A binder for this site on the low molecular weight phosphotyrosine protein phosphatase from Gammaproteobacteria has to reconcile two kinds of chemistry. The target's loops present tyrosines, whose rings invite packing but whose hydroxyls need partners, while an adjacent helix sets acidic and basic side chains close together.

The target sequence is: MNHSVLFVCLGNICRSPTAEGVFRKLVEEAHPDNQLIIDSAGTTGYHAGEHADSRAISAAKNRGYDLSKILSRQVRESDFHEFDFIIAMDRENYRNLKHLAVQTGNECYIDKIRLFLTYSQQAAYQEVPDPYYGGAKGFDLVIDLIEDASHGLIKQLSVK

The starting design, an 82-residue minibinder, is: MSAELAIFILRNHYEKYEKVKNDPEIPEENKELARKDFERLKKWLFNEMVKQGLSFSEEQWDFIREAMGQEMYDKLKEKLAQ

Predicted complex (target, then binder):
């Protein structure tokens, strides 16, 4: 079975597009022949069809990641079927996804939902903070946390 | 979308916006981004609540009035009354 990973935040314009872009590049560098399906979505659709936040794109670009082609979309019921791992950026995203999973009528989907920083080696952060309302340093912190958690997730997928 | 999930989304975004609005360390341009973002979310959520025909408890309605404002509250009540 091919692995498939969906990164989820509130609007799919800051954190989850960054997670998608960073994880995709790190996977390609570590495993050039990988067959992973990697995507991102939001718990809401209020930014659907928009590109990632220009600040997120800029911060990611400065660190070698390209988010420019990622478009925001809302999580849909089929995502719970199609994705092996549904990765929440924070506990609010996790609770939202759990609620959506229950609404599908298949509670087994809850087991697919993971908090991203559980794959992290650092212990100072349990959640990827929302950088939307903060200054530029918030976007770099988000990338740092995502890189660390991405290495842990890649390692786990490689063992299997 | 359930009524509980709609309220959860509204509360989380409302509380984030209230924190940003009152934080002296946040630049005014970012506060304006937060205001516009919350307005977009409220409009989207209003449409979802109407689309789904949601029912709310008295306590949930009190919160909707607080978070969305009286005008949007009145319009929502009218739309959901059919």
């Amino acid at each position: 079975m091919n692995h498939s990973v969906l990164f989820v935040c509130l609007g799919n314009i800051c954190r989850s597009p960054t997670a998608e872009g960073v994880f995709r590049k790190l996977v390609e560098e570590a495993h050039p022949d990988n067959q992973l399906i990697i995507d991102s979505a939001g718990t809401t659709g209020y930014h659907a069809g928009e590109h990632a936040d220009s600040r997120a794109i800029s911060a990611a670009k400065n660190r070698g990641y390209d988010l420019s082609k990622i478009l925001s979309r809302q999580v849909r019921e089929s995502d719970f079927h199609e994705f092996d791992f549904i990765i929440a950026m924070d506990r609010e995203n996790y609770r939202n996804l759990k609620h959506l999973a229950v609404q599908t009528g298949n509670e087994c989907y809850i087991d697919k939902i993971r908090l991203f920083l559980t794959y992290s080696q650092q212990a100072a952060y349990q959640e990827v903070p929302d950088p939307y309302y903060g200054g530029a340093k918030g976007f770099d912190l988000v990338i740092d946390l995502i890189e660390d958690a991405s290495h842990g997730l890649i390692k786990q997928l490689s063992v299997k | 979308m359930s009524a509980e999930l709609a309220i959860f989304i509204l509360r989380n975004h409302y509380e984030k916006y209230e924190k940003v609005k009152n934080d002296p360390e946040i630049p005014e341009e970012n506060k304006e981004l937060a205001r516009k973002d919350f307005e977009r979310l409220k409009k989207w959520l209003f449409n979802e609540m109407v689309k789904q025909g949601l029912s709310f408890s008295e306590e949930q309605w009190d919160f909707i009035r607080e978070a969305m404002g009286q005008e949007m509250y009145d319009k929502l009540k009218e739309k959901l009354a059919q």

The binder's first helix lies against the target's helical face, from Glu92 to Leu100, and reaches its Tyr133. The second helix covers the target loop around Tyr46. All structures and binding effects here are computed estimates that experiments would have to confirm.

## Mutant 1: Trp44Phe

The binder bearing Trp44Phe is predicted to engage the target far less tightly than the starting design does. Trp44, in the second helix, packs on the target's Thr44, Gly45 and Tyr46. The mutant has no reliable pose, so I can only infer that the smaller ring covers this loop too poorly.

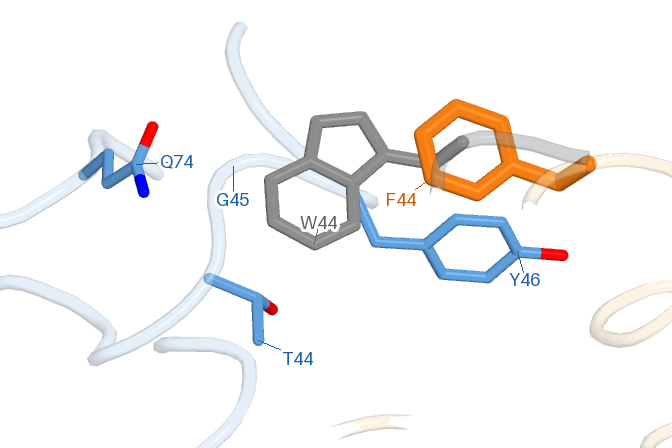
Trp44Phe near target Thr44, Gly45 and Tyr46, with the old side chain gray, the new one orange and target residues blue. The close-ups each come from a single predicted structure, whose polar contacts are dashed; a bond that most other predictions lack is treated as absent in the text.

## Mutant 2: Leu5Lys

Predicted binding by the Leu5Lys variant trails the start by a wide margin. Leu5, early in the first helix, rests on the target's Asn96, His99 and Leu100. With lysine the complex cannot be placed with confidence; partly burying a charge here is probably costly.

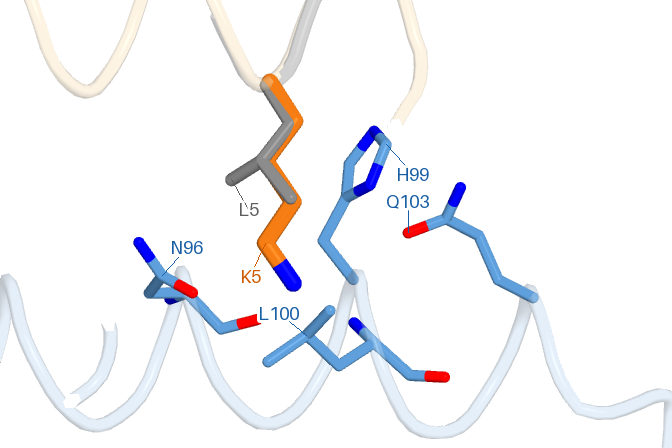
Leu5Lys, laid onto the earlier design's pose, near target Asn96, His99 and Leu100.

## Mutant 3: Glu4Gln/Lys16Arg/Arg40Ala

Glu4Gln/Lys16Arg/Arg40Ala is predicted to reduce affinity sharply relative to the start. Gln4 sits more closely against the target's His99, but Arg16 keeps only the Asp130 salt bridge, where lysine also pairs with target Glu92. Ala40 still touches the target's Tyr46 but loses arginine's hydrogen bond to its backbone, the packing on His47 and the salt bridge with Glu50. The lost polar contacts are plausible causes, though I cannot separate the substitutions.

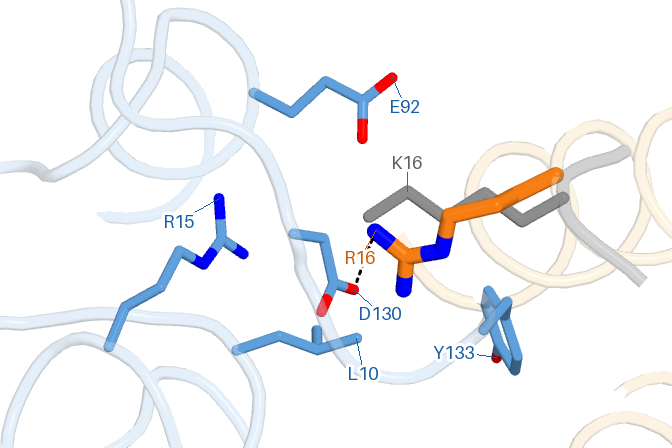
Lys16Arg near target Arg15, Glu92, Asp130 and Tyr133.

## Mutant 4: Asp37Val

With Asp37Val, the binder is expected to hold the target much less tightly than the start does. Asp37, in the second helix, hydrogen-bonds to the target's Tyr46, His47 and Tyr133. Valine's side chain can make no such bonds, which may be why no dependable pose emerges.

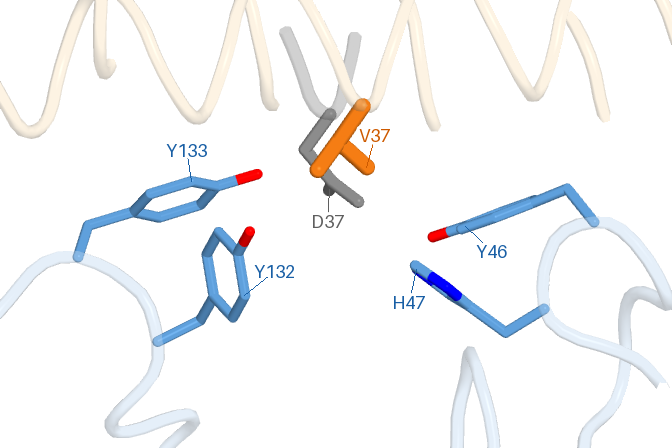
Asp37Val near target Tyr46, His47, Tyr132 and Tyr133.

## Mutant 5: Leu5Phe

Modelled binding by the Leu5Phe variant falls far behind the start. Phenylalanine touches the same target residues as leucine, while binder Phe8 loses contact with target Glu92 and binder Arg40 gains a hydrogen bond to target His47. These shifts hardly explain so large a loss; the ring may simply fit less well.

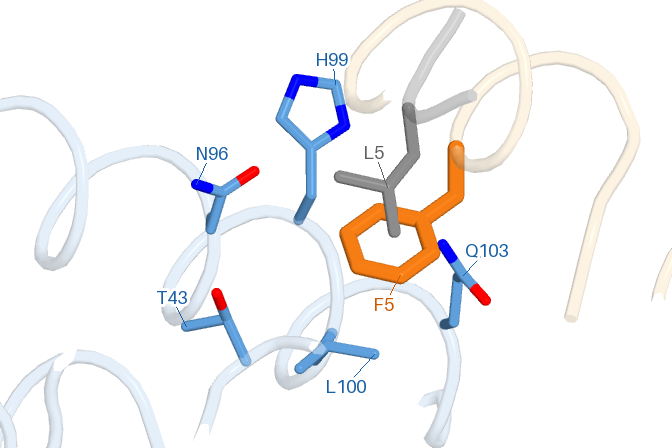
Leu5Phe near target Asn96, His99 and Leu100.

## Mutant 6: Lys16Phe/Asp37Met/Arg40Ala

Lys16Phe/Asp37Met/Arg40Ala, compared with the start, is predicted to weaken affinity greatly. Three charged side chains that supply salt bridges and hydrogen bonds become nonpolar, and no trustworthy pose results. This echoes Asp37Val, but any of the three could contribute.

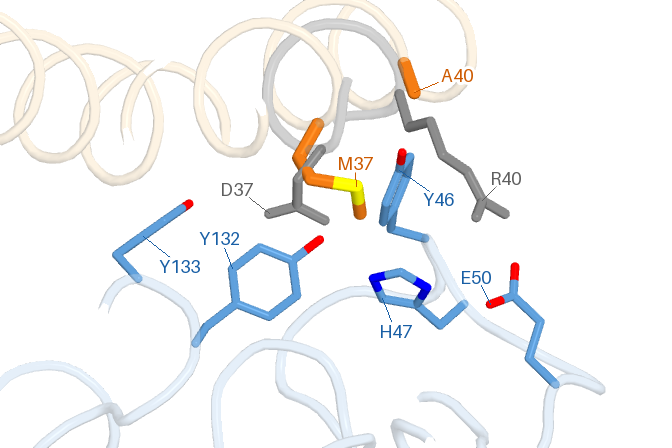
Asp37Met and Arg40Ala near target Tyr46, His47, Glu50 and Tyr133.

## Mutant 7: Arg40Gln/Gln52Asp/Gly53Asn

The binder bearing Arg40Gln/Gln52Asp/Gly53Asn is predicted to engage the target more tightly than the start does. Gln40 keeps the packing and backbone hydrogen bond at target Tyr46, gives up His47, and replaces the Glu50 salt bridge with a hydrogen bond. A positive charge thus seems dispensable here. Binder positions 52 and 53, where the second helix ends, make no lasting target contact before or after, but could act through the fold, so the credit belongs to the set. All three are carried forward as the best design so far.

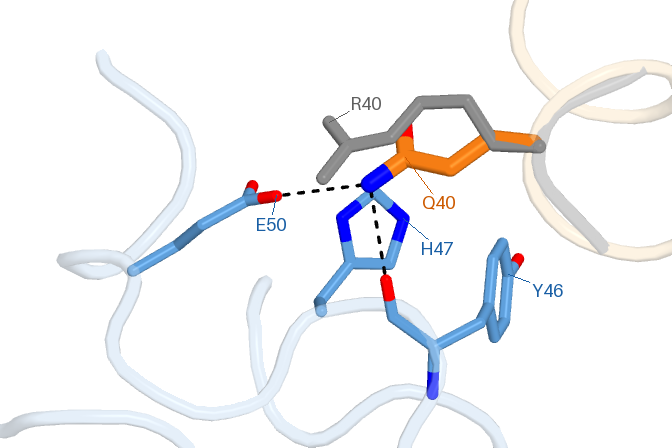
Arg40Gln near target Tyr46, His47 and Glu50.

## Mutant 8: Phe8Glu

Computed binding by the Phe8Glu variant surpasses that of the best design so far. Phe8, in the first helix, lies on the target's Glu92, Arg95 and Asn96, a polar bed for a hydrophobic ring. Glutamate instead forms a salt bridge with Arg95 and a hydrogen bond to His99, apparently a better chemical match. The substitution is kept.

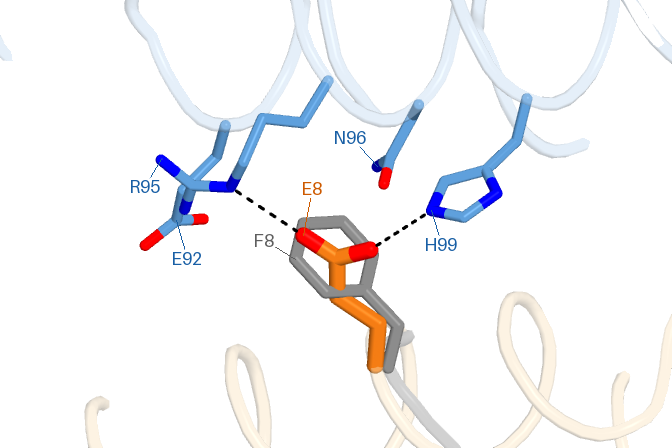
Phe8Glu near target Glu92, Arg95, Asn96 and His99.

## Mutant 9: Glu8Arg

Glu8Arg, compared with the best design so far, is predicted to reduce affinity. Arginine packs on the target's Asn96, but forfeits both of glutamate's bonds and brings a positive charge close to Arg95. A new hydrogen bond from binder Ser2 to target His99 seems not to compensate, and Glu8 stays.

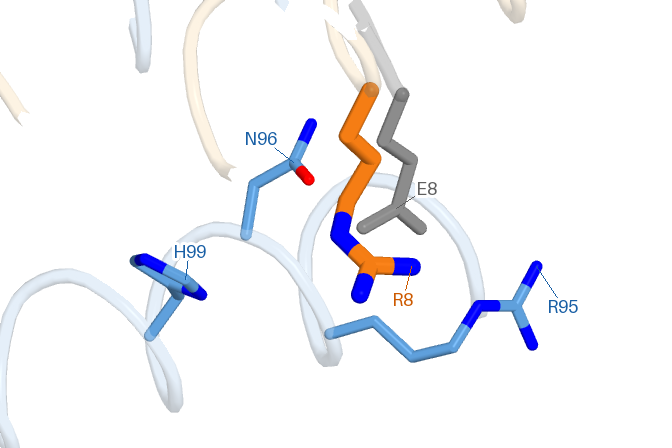
Glu8Arg near target Arg95, Asn96 and His99.

## Mutant 10: Ile9Val/Lys16Arg/Asp37Glu

The binder carrying Ile9Val/Lys16Arg/Asp37Glu is expected to engage the target far less tightly than the best design so far. Val9 still packs on the target's Thr44, and Arg16 again lacks the bridge to Glu92. The longer Glu37 keeps its hydrogen bonds to target Tyr46 and His47 and adds one to Tyr132, while binder His13 switches from target Tyr133 to Tyr46. Extra contacts evidently do not ensure a better fit. Arg16 is a recurring suspect, but is never tested alone.

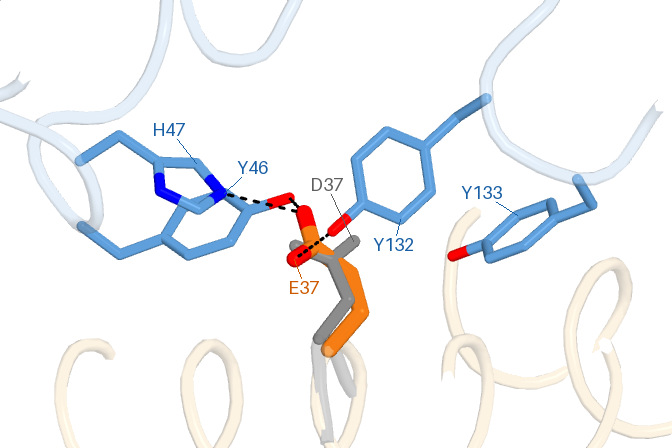
Asp37Glu near target Tyr46, His47, Tyr132 and Tyr133.

## Mutant 11: Leu41Phe

Predicted binding by the Leu41Phe variant trails that of the best design so far. Both side chains pack from the second helix onto the target's Tyr46, and binder Leu33 now also packs on target Tyr132. The contacts do not account for the loss, though a rigid ring may be awkward here.

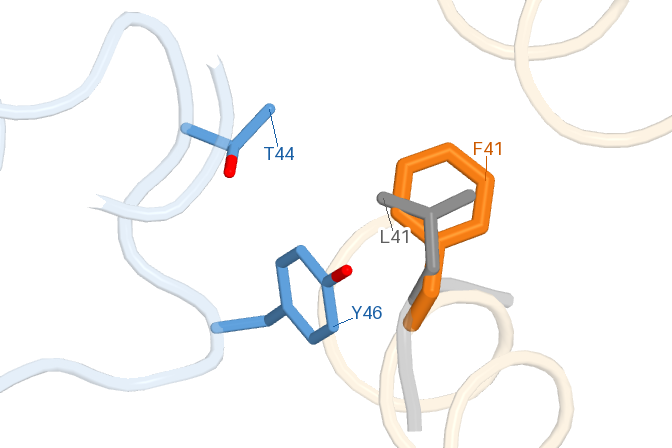
Leu41Phe near target Thr44 and Tyr46.

## Mutant 12: Asn12Glu/Leu33Ile/Ala34Pro

Asn12Glu/Leu33Ile/Ala34Pro is predicted to lower affinity steeply against the best design so far. Glu12 gains a hydrogen bond to the target's Asn96 but sets a negative charge beside Glu92. Ile33 packs on target Tyr132, which leucine only grazes, and Pro34 keeps alanine's contact with Tyr133. Charge repulsion and proline's disruption of the second helix are both credible explanations.

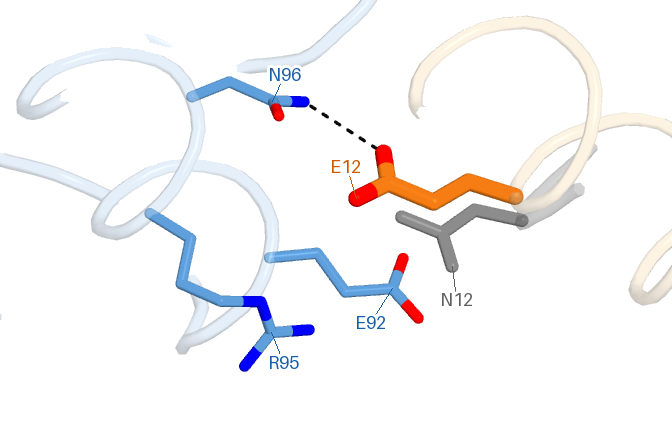
Asn12Glu near target Glu92, Arg95 and Asn96.

## Mutant 13: Leu41Met

The binder bearing Leu41Met is predicted to engage the target about as tightly as the best design so far. Methionine keeps the contact with target Tyr46 and reaches Leu10 and Thr44, while binder Asn12 gains a hydrogen bond to target Glu92. A flexible chain seems easier to accommodate than a ring, but brings no clear gain, so Leu41 stays.

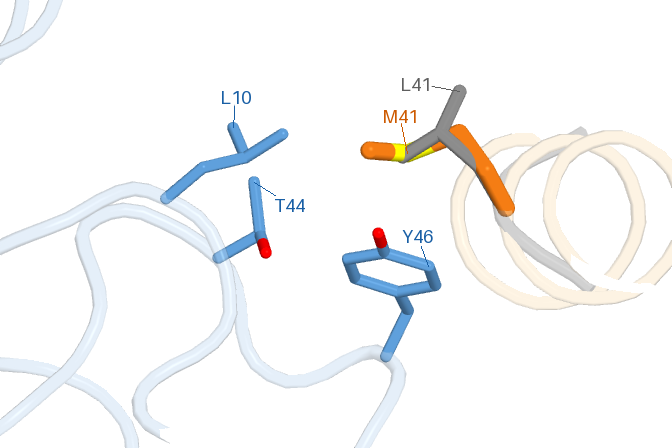
Leu41Met near target Leu10, Thr44 and Tyr46.

## Mutant 14: His13Gly

Modelled binding by the His13Gly variant resembles that of the best design so far. His13, in the first helix, hydrogen-bonds to the target's Tyr133, whereas glycine makes no persistent contact. Histidine therefore appears to contribute little on balance. The substitution is not adopted.

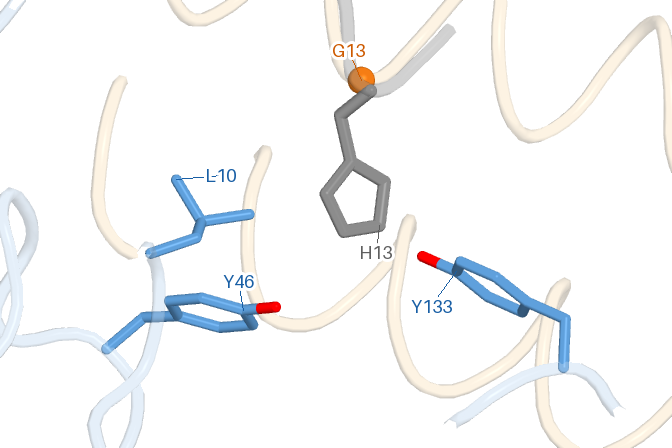
His13Gly near target Leu10, Tyr46 and Tyr133.

## Mutant 15: His13Gln

His13Gln, compared with the best design so far, is predicted to enhance affinity. Glutamine also gives up the bond to target Tyr133, but packs on Leu10, which may be its advantage over both histidine and glycine. Binder Asn12 gains a hydrogen bond to target Glu92, although that also occurs with Leu41Met without benefit. Gln13 is kept.

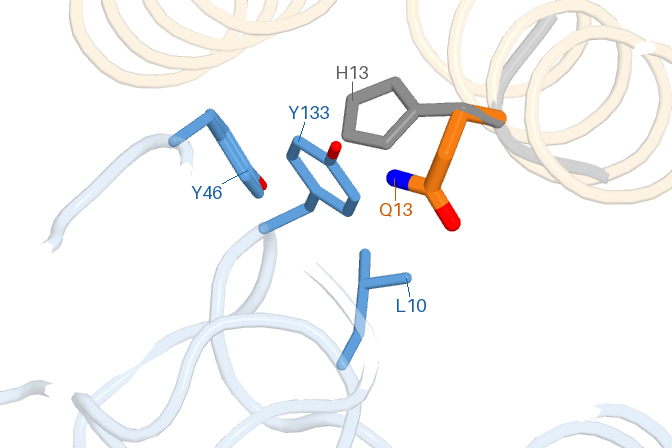
His13Gln near target Leu10, Tyr46 and Tyr133.

## What the target wants

The best design overall carries Phe8Glu/His13Gln/Arg40Gln/Gln52Asp/Gly53Asn. Its interface is modelled with confidence, and its predicted binding is far better than the start's.

The final sequence is: MSAELAIEILRNQYEKYEKVKNDPEIPEENKELARKDFEQLKKWLFNEMVKDNLSFSEEQWDFIREAMGQEMYDKLKEKLAQ

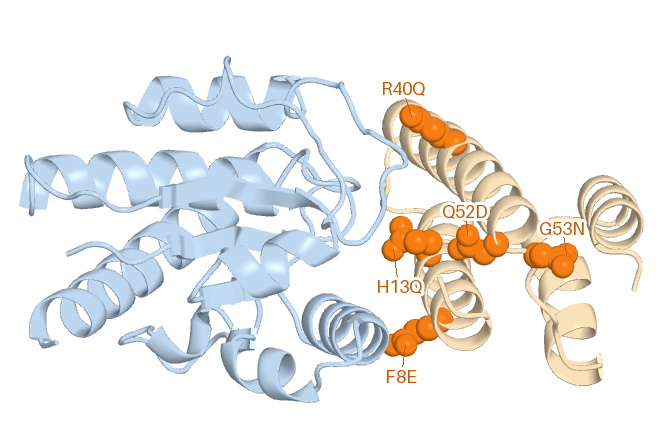
The whole final complex, with the target pale blue, the binder pale orange and side chains that differ from the start as orange spheres.

The predictions favor three anchors in the binder, each sensitive to single substitutions: Leu5 on the target's helix, Trp44 across the target's Thr44 to Tyr46, and Asp37 hydrogen-bonded to the target's Tyr46 and His47. Around them, they favor glutamate at binder position 8 facing target Arg95, glutamine at 13 against target Leu10, and leucine or methionine at 41. Evidence from combined substitutions more tentatively supports Lys16 and a neutral Asn12 beside target Glu92, and Gln40 bonded to the target's Tyr46 backbone and Glu50.

The modelling argues against lysine at binder position 5, phenylalanine at 5, 41 or 44, a nonpolar residue at 37 and a positive charge at 8. Arg16, Glu12, Pro34, Glu37 and Ala40 deserve caution, although they appear only in combinations. Matching shape and charge seems to matter more here than adding contacts.